# Fitting an antibody to a DUF370 protein

A tyrosine sits on a strand of the DUF370 domain-containing protein from Veillonella, amid a largely hydrophobic surface of strands and helices. This protein is our target, and the binder is an antibody Fv with a heavy and a light chain.

Target sequence: MYLDVGFGYKLAVNEIYALLPINILSVKNLALEKRKQGKMIRATKGRKGRSLLLLKNGMVCVSAYTTDEIVNNIHELNIVNRNGGKLDDE

Starting binder: VH: QVHLVQSGAEVKEPGSSVTVSCKASGGSFRRSVFSWVRQAPGQGLEWMGGIMVLFRFATSAQRFQGRVTFTADESTTTVYMDLSSLRSDDTAVYYCARSDVVEDEITGLPRPSGLDSWGQGTLVTVSS VL: EIVMTQSPATLSLSSGERATLSCRASRSVGKYLAWYQQKPGQAPRLLIYDASKRATGFSARFAGSGSGTEFTLTISSLQSEDSAIYYCQQYNPYLPWTFGQGTKVEIK

Co-folded model of the target and the binder:
């Protein structure tokens, strides 16, 4: 299943190892290190990064969504999969 | 079962540094998150920070930022805490403790669980 | 930044009584809450995790409950070996983690 991380970027949920708020200094430093290594997906379209998704393959994705928004998107994705791919807002 | 064995007690002068080691055996070292927790005499537990071994990603409580470093050595299955600029109120027992990484029931994402294994503690005394 | 507040500071009860320990978080921590037991001269020991799941080696006399900001540890029939300090700890995946200040349980 694929998670929307903003601006049309999608990640396979089973490839995500951790979700971290980017306002923590150690997380910002991790993002910088991964960018220097060419191991960063930037899903921000020039907007401020709000969260970092640490991937099982050692890459990171920086999203403009907050950790709360990513969690909500995962929750909505789980509801959609349970309901055969339709949102429950009819 | 995960077993954690820490280095021995230390007596330090103010302004110096200390390194406490914590050797892990059993379980999956790489899949573990290790925390460091200290306890001043007669006081409660204080989380200092920790390290996610797989990614060598360390974070600390704000009050220790700039003074503490957490590292891991996979070849010896050992984690380390380095605390610098010691002062008398750093006198405490320092524990390493381990969390397994589990699947979150709500999100389905990996996350740490409770601290299910603890080292025996290392007394660090900072003389005055 | 999440402050964990435990009450009471000390709980003195007779053997066989029910002990009720409270832990309050300054912000919601969901179910990411653990309880630890610490006896004098020993390292803490995980007792409850994920608010209500009992760790291996503790009897069903120990029960954890709550979510969000309010949590309770109950010891249904207090025994002499339960004399210890009990700490709650939040481990919200979004860091940092914090402990409560502890509740000392004494047997009269």
């Amino acid at each position: 299943m694929y998670l929307d991380v903003g601006f049309g970027y999608k990640l396979a949920v089973n490839e995500i190892y951790a979700l971290l708020p980017i306002n923590i200094l150690s997380v910002k430093n991790l993002a910088l290190e991964k960018r220097k290594q060419g191991k960063m997906i930037r899903a921000t379209k020039g907007r401020k990064g709000r969260s970092l998704l640490l991937l099982k393959n050692g890459m990171v994705c920086v999203s403009a969504y907050t950790t709360d928004e990513i969690v909500n998107n995962i929750h909505e994705l789980n509801i959609v999969n349970r309901n055969g791919g339709k949102l429950d807002d009819e | 079962q995960v077993h954690l064995v820490q280095s021995g007690a230390e007596v330090k002068e103010p302004g110096s540094s200390v390194t406490v080691s914590c050797k892990a055996s059993g379980g999956s070292f790489r899949r573990s998150v290790f925390s460091w927790v200290r306890q001043a005499p007669g006081q409660g537990l204080e989380w200092m920070g920790g390290i996610m071994v797989l990614f060598r990603f360390a974070t600390s409580a704000q009050r220790f930022q700039g003074r503490v470093t957490f590292t891991a050595d996979e070849s010896t299955t050992t984690v380390y805490m380095d605390l610098s600029s010691l002062r008398s109120d750093d006198t405490a027992v320092y524990y390493c403790a381990r969390s397994d990484v589990v699947e979150d029931e709500i999100t389905g994402l990996p996350r740490p669980s409770g601290l299910d294994s603890w080292g025996q503690g290392t007394l660090v005394t900072v003389s005055s | 930044e999440i402050v964990m507040t435990q009450s009471p500071a000390t709980l003195s009860l007779s053997s066989g009584e029910r002990a009720t320990l409270s832990c309050r978080a300054s912000r919601s921590v969901g179910k990411y809450l653990a309880w630890y037991q610490q006896k004098p001269g020993q390292a803490p020991r995980l007792l409850i995790y994920d608010a209500s799941k009992r760790a291996t080696g503790f009897s069903a006399r120990f029960a954890g409950s709550g979510s969000g900001t309010e949590f309770t540890l109950t010891i249904s029939s207090l025994q002499s070996e339960d004399s210890a300090i009990y700490y709650c700890q939040q481990y919200n995946p979004y860091l940092p983690w914090t402990f409560g200040q502890g509740t000392k349980v004494e047997i009269k």

Residues are numbered sequentially along each chain, and binder residues are marked heavy or light. All structures and outcomes here are model predictions, untested by experiment. Each variant is compared with the parent, the best design so far.

## 1. Heavy F57M

Problem: What happens when heavy F57M replaces a ring in CDR-H2 with a flexible, nonpolar chain?

Solution: The variant ranks about the same, so the parent stays. Methionine covers the same patch as phenylalanine: target L20, S26, V27 and L30. Nearby, heavy A58 loses its backbone hydrogen bond to target S26, while heavy F55 reaches target L30 and K34. The patch seems to accept a hydrophobic side chain without a ring.

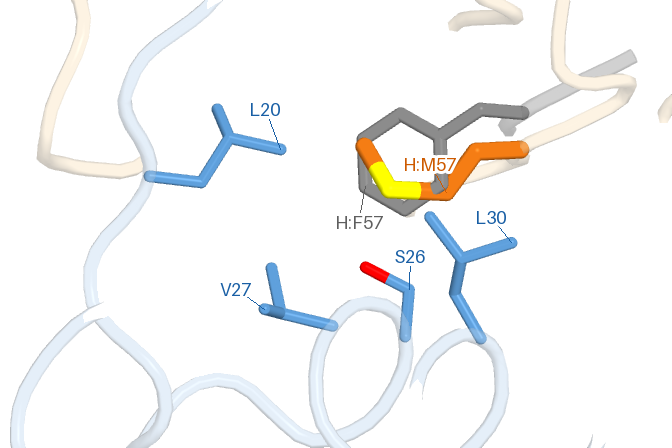
Heavy F57M, with the old side chain in gray, the new one in orange, and target L20, S26, V27 and L30 in blue. Each close-up shows one of several predicted models, with close polar atoms joined by dashes; only those that persist from model to model count as bonds in the text.

## 2. Heavy F55W

Problem: How does a larger ring in CDR-H2, heavy F55W, fare?

Solution: The ranking hardly moves, and the edit is not kept. Phenylalanine rests against target Y17 and L54. Tryptophan keeps these contacts and extends to target L30, K34, G58 and V60. There is room for it, but the wider contact brings no clear gain here.

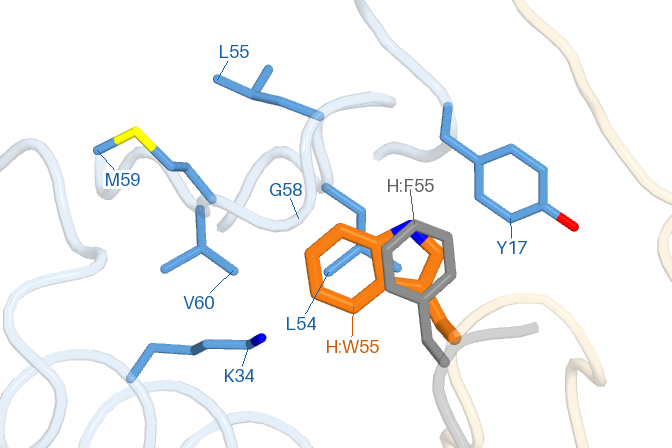
Heavy F55W among target Y17, K34, L54, G58 and V60.

## 3. Heavy P110Q

Problem: What follows from exchanging a CDR-H3 proline for glutamine, heavy P110Q?

Solution: This variant ranks far better and becomes the parent. Both residues lie against target Y17, but glutamine adds a hydrogen bond between its own backbone and the tyrosine's. Heavy M52 also meets target L54. Proline has no backbone NH and restricts loop shape, so removing it plausibly lets the loop pair with the target strand.

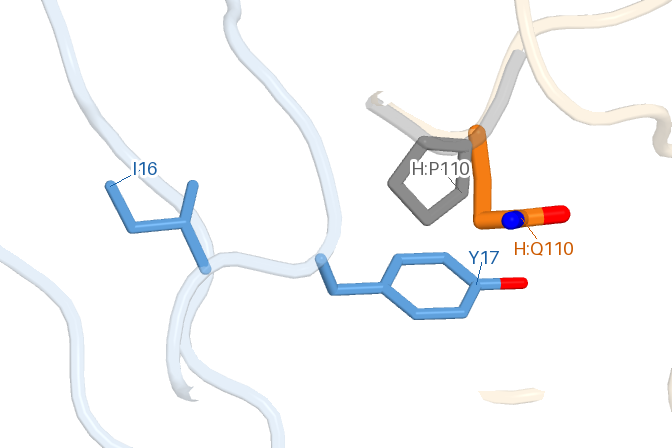
Heavy P110Q beside target I16 and Y17.

## 4. Light P93M and Y94L

Problem: How does CDR-L3 respond to light P93M together with light Y94L?

Solution: The pair is expected to hurt greatly and is dropped. Light Y94 spans target L19, P21, T67 and V71, whereas leucine reaches only P21 and T67. Light M93 picks up target L19, where proline only grazed P21, and heavy T107 leaves target V71. Losing the broad ring may be costly, though removing the proline could also unsettle the loop.

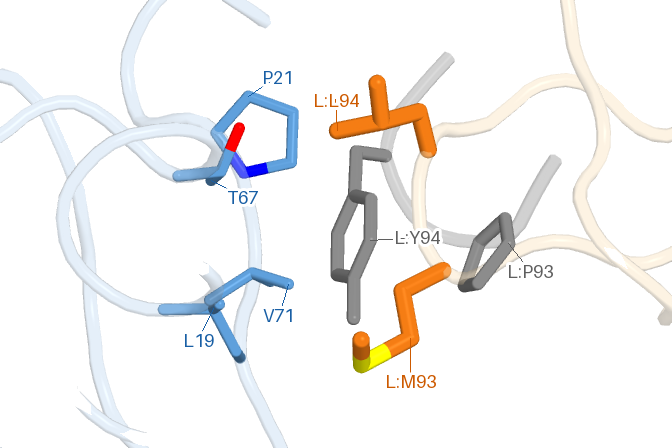
Light P93M and Y94L with target L19, P21, T67 and V71.

## 5. Heavy F55H and A58K

Problem: What do heavy F55H and A58K, both toward more polar side chains, do in CDR-H2?

Solution: Binding becomes less likely, by the model, and the parent stays. Histidine keeps contact with target L54 but loses Y17. The backbone of heavy K58 hydrogen-bonds to target S26, while heavy T59 loses its bond to that serine. A smaller, more polar ring may suit the hydrophobic surface poorly, but neither edit is isolated.

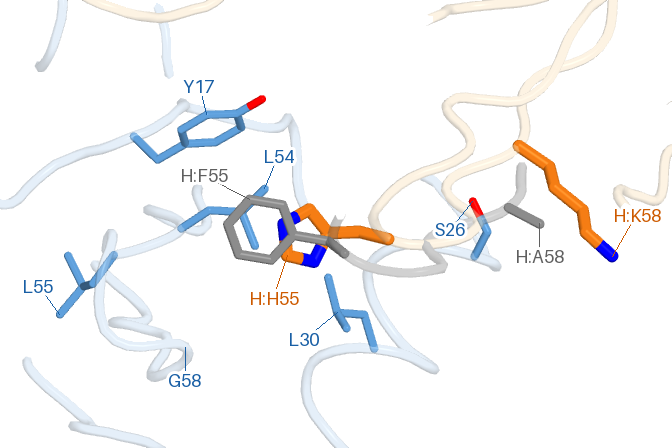
Heavy F55H and A58K near target Y17, S26 and L54.

## 6. Heavy F57Y

Problem: What is the effect of adding a hydroxyl with heavy F57Y?

Solution: The variant ranks worse and is set aside. Tyrosine retains target L20 and V27 and meets I24, but gives up S26 and L30. The hydrogen bond from heavy T59 to target S26 also disappears. Since methionine is tolerated here, the hydroxyl's polarity or the added rigid length probably disturbs the fit.

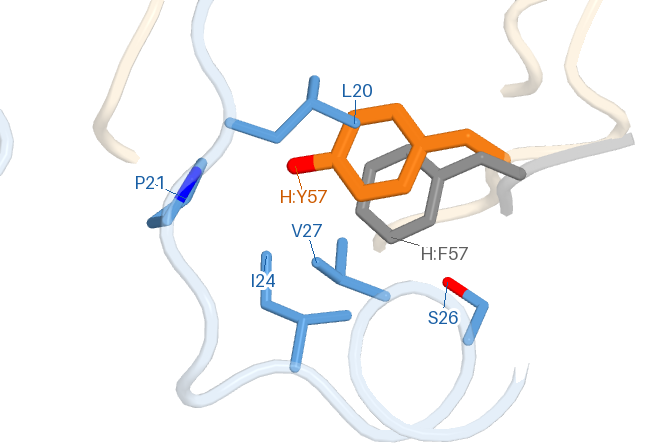
Heavy F57Y with target L20, I24, S26 and V27, the old binder superimposed on the new pose.

## 7. Heavy V101M

Problem: What comes of lengthening a CDR-H3 side chain with heavy V101M?

Solution: The edit is expected to help, and it joins the parent. Valine only brushes target Y17, while methionine settles against it. Heavy F55 also gains contact with target G58. A longer, flexible side chain probably closes a gap beside the tyrosine, and sulfur packs well with aromatic rings.

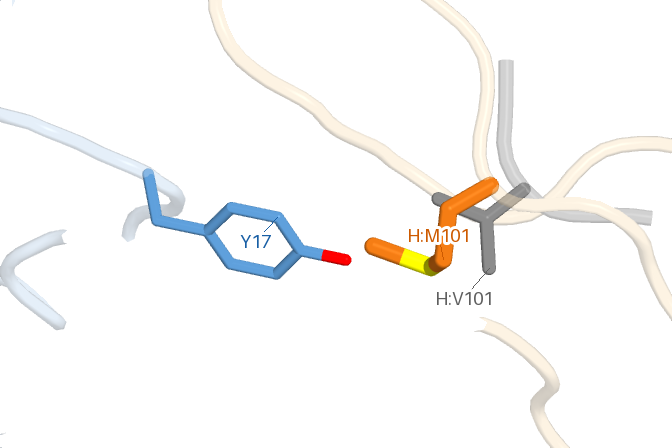
Heavy V101M next to target Y17.

## 8. Heavy R31K and F55W

Problem: How does heavy R31K in CDR-H1 fare when combined with heavy F55W?

Solution: Together they rank better, and both are carried forward. Heavy R31 just grazes target Y17, and lysine makes no lasting contact. Heavy W55 keeps target Y17, L54 and G58 and adds K34 and V60, although heavy M52 leaves target L54. The wider packing could help, but F55W alone made no clear difference in an earlier parent, so the credit cannot be assigned.

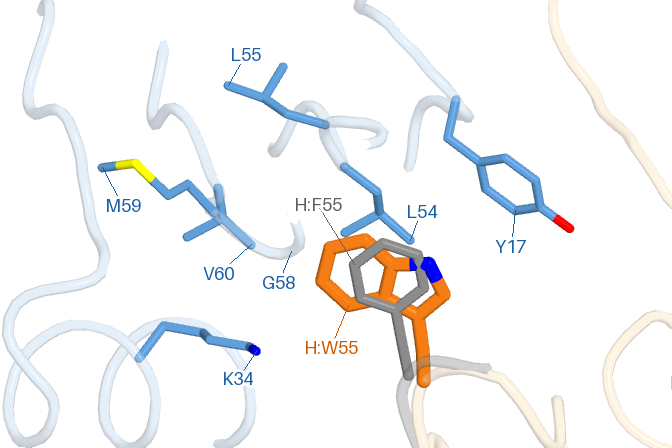
Heavy F55W against target Y17, K34, L54, G58 and V60.

## 9. Heavy L54V and F57N

Problem: What happens when heavy L54V and F57N shorten two CDR-H2 side chains?

Solution: The result ranks worse, leaving the parent in place. Valine no longer holds the leucine's contact with target Y17. Asparagine hydrogen-bonds to target S26 but gives up the ring's packing against L20, V27 and L30. The new bond apparently cannot repay the hydrophobic contact lost at the two positions.

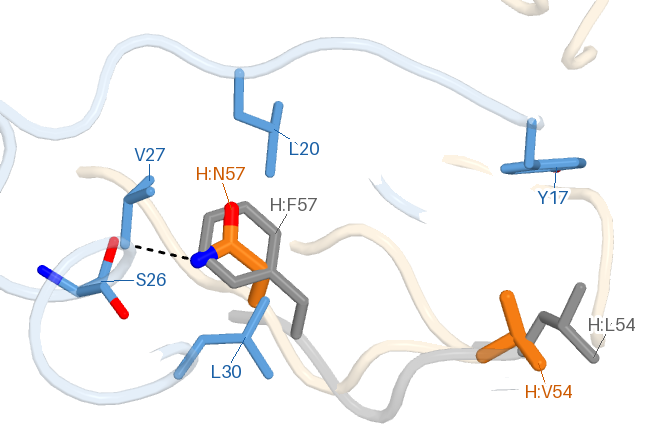
Heavy L54V and F57N with target Y17, L20, S26, V27 and L30.

## 10. Heavy F57G and A58W

Problem: What if heavy F57G and A58W move the aromatic bulk one position along the loop?

Solution: By the model, this variant is far less likely to bind, and it is discarded. Glycine vacates the hydrophobic patch and only skims target S26. Heavy W58 bonds to that serine through its backbone, without taking over the packing. Heavy W55 also slips from target K34, G58 and V60 toward L30. Bulk next door seems no substitute for a side chain at heavy 57.

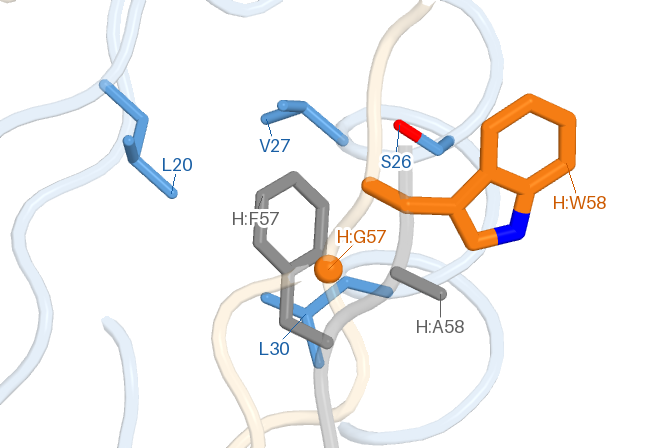
Heavy F57G and A58W near target L20, S26, V27 and L30.

## 11. Heavy L54W and light Y94T

Problem: How does the design take a larger side chain, heavy L54W, alongside a smaller one, light Y94T?

Solution: It ranks far worse, and neither edit is kept. Despite its size, heavy W54 finds no stable contact, so the leucine's packing against target Y17 is lost. Light T94 leaves target L19 and V71 and only brushes P21, I24 and T67. Either loss could matter, though the result echoes variant 4, which also removes light Y94.

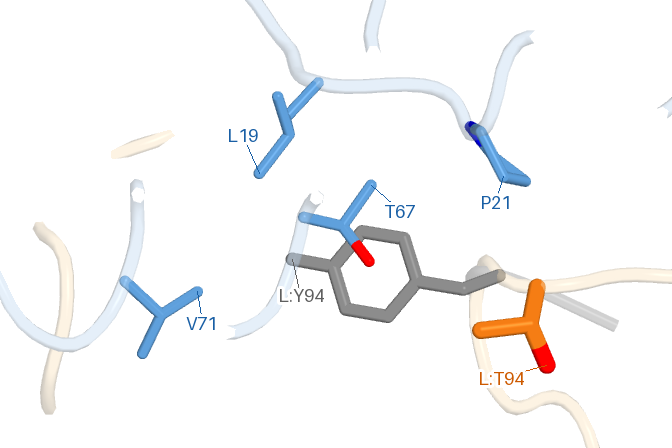
Light Y94T with target L19, P21, T67 and V71.

## 12. Heavy L54V and L109M

Problem: What results from pairing heavy L54V with heavy L109M in CDR-H3?

Solution: The combination is expected to hurt, so the parent stands. Heavy M109 keeps the leucine's contacts with target I16, A18 and I74 and adds L19. Heavy V54, however, scarcely reaches target Y17. That weakened contact is a plausible cause, as in variant 9, but methionine may carry a cost of its own.

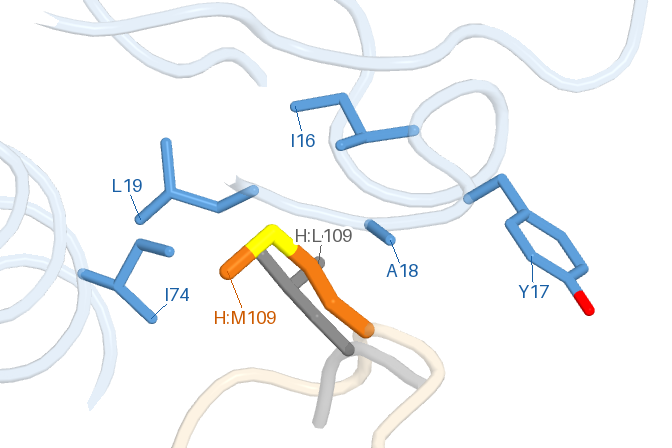
Heavy L109M among target I16, A18, L19 and I74.

## 13. Heavy I106R and Q110M

Problem: What do heavy I106R and Q110M do together in CDR-H3?

Solution: The ranking improves, making this variant the parent. Heavy M110 preserves both the backbone hydrogen bond and the packing with target Y17, so that bond does not need glutamine. Heavy R106 only skims target V71, N72 and N78, much as isoleucine skimmed N78. Methionine may suit the tyrosine better, but the contacts do not explain the gain or separate the edits.

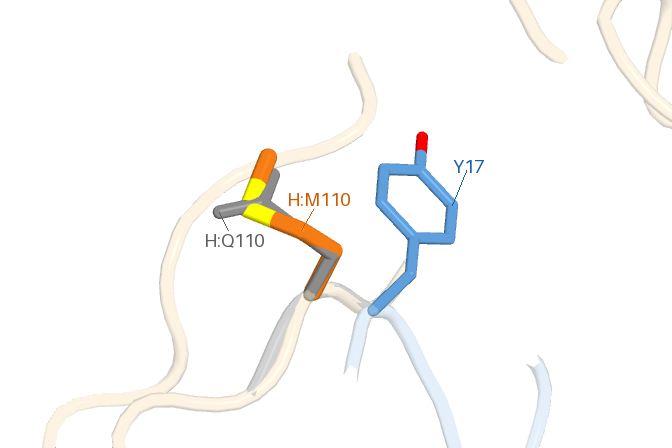
Heavy Q110M beside target Y17.

## 14. Heavy L54M and F57Q

Problem: How do two flexible side chains, heavy L54M and F57Q, fare in CDR-H2?

Solution: This pair ranks worse and is not adopted. Heavy M54 has only a glancing contact with target Y17. Glutamine lies against target L20 and V27 and hydrogen-bonds to S26, but loses L30. As in variant 9, a polar bond seems poor compensation for thinner hydrophobic packing at both positions.

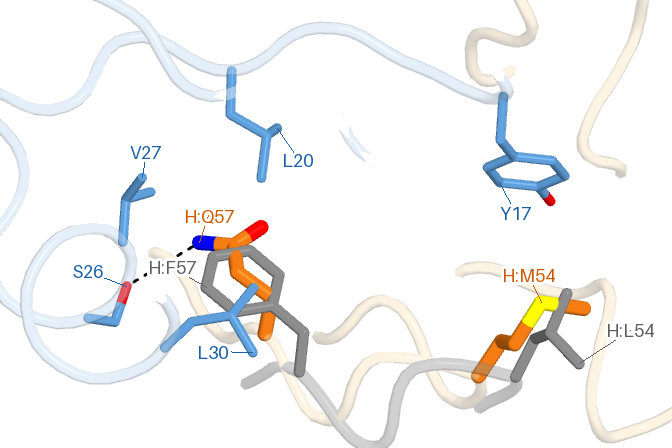
Heavy L54M and F57Q with target Y17, L20, S26, V27 and L30.

## 15. Heavy T107S

Problem: What does removing a methyl group from CDR-H3 with heavy T107S do?

Solution: No clear change is predicted, and the parent remains. Serine keeps contact with target V71 but loses I74. Meanwhile heavy R106 hydrogen-bonds to target N72 and meets H75. These gains may offset the loss, or the methyl may simply matter little.

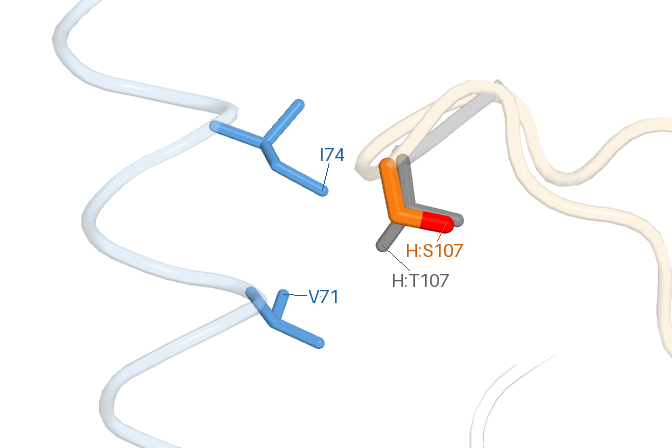
Heavy T107S near target V71 and I74.

## What the target wants

The best design is variant 13, carrying heavy R31K, F55W, V101M, I106R and P110M. It ranks far better than the starting binder, and its predicted interface is confident.

Final binder: VH: QVHLVQSGAEVKEPGSSVTVSCKASGGSFRKSVFSWVRQAPGQGLEWMGGIMVLWRFATSAQRFQGRVTFTADESTTTVYMDLSSLRSDDTAVYYCARSDMVEDERTGLMRPSGLDSWGQGTLVTVSS VL: EIVMTQSPATLSLSSGERATLSCRASRSVGKYLAWYQQKPGQAPRLLIYDASKRATGFSARFAGSGSGTEFTLTISSLQSEDSAIYYCQQYNPYLPWTFGQGTKVEIK

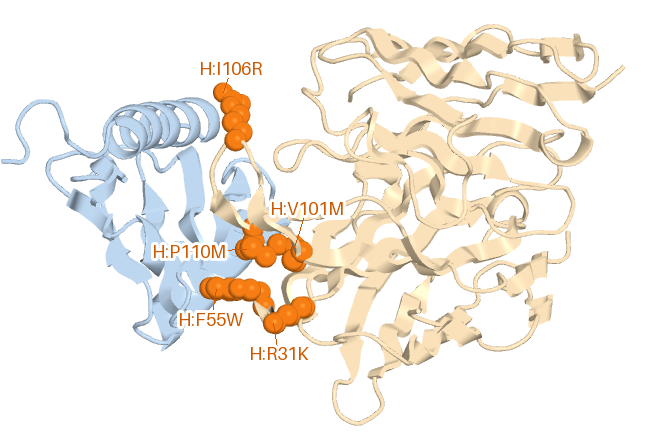
The final complex, with the target in pale blue, the binder in pale orange and side chains that differ from the start as orange spheres.

The predictions favor surrounding target Y17 with hydrophobic side chains: leucine at heavy 54, tryptophan or phenylalanine at heavy 55, and methionine at heavy 101. At heavy 110 they favor glutamine or methionine, whose backbones hydrogen-bond to that of the tyrosine.

The patch around target L20, V27 and L30 favors phenylalanine or methionine at heavy 57, with heavy T59 bonding to target S26 nearby. Light Y94 bridges target L19, T67 and V71, and heavy L109 covers target I16, A18 and I74. Heavy 107 accepts threonine or serine.

The predictions argue against proline at heavy 110 and tyrosine at heavy 57. They also disfavor glycine or polar amides at heavy 57, histidine at heavy 55, replacing heavy L54 and shrinking light Y94, although these appear only in paired edits. Overall, they favor keeping the hydrophobic patches covered, and adding hydrogen bonds where no packing is given up.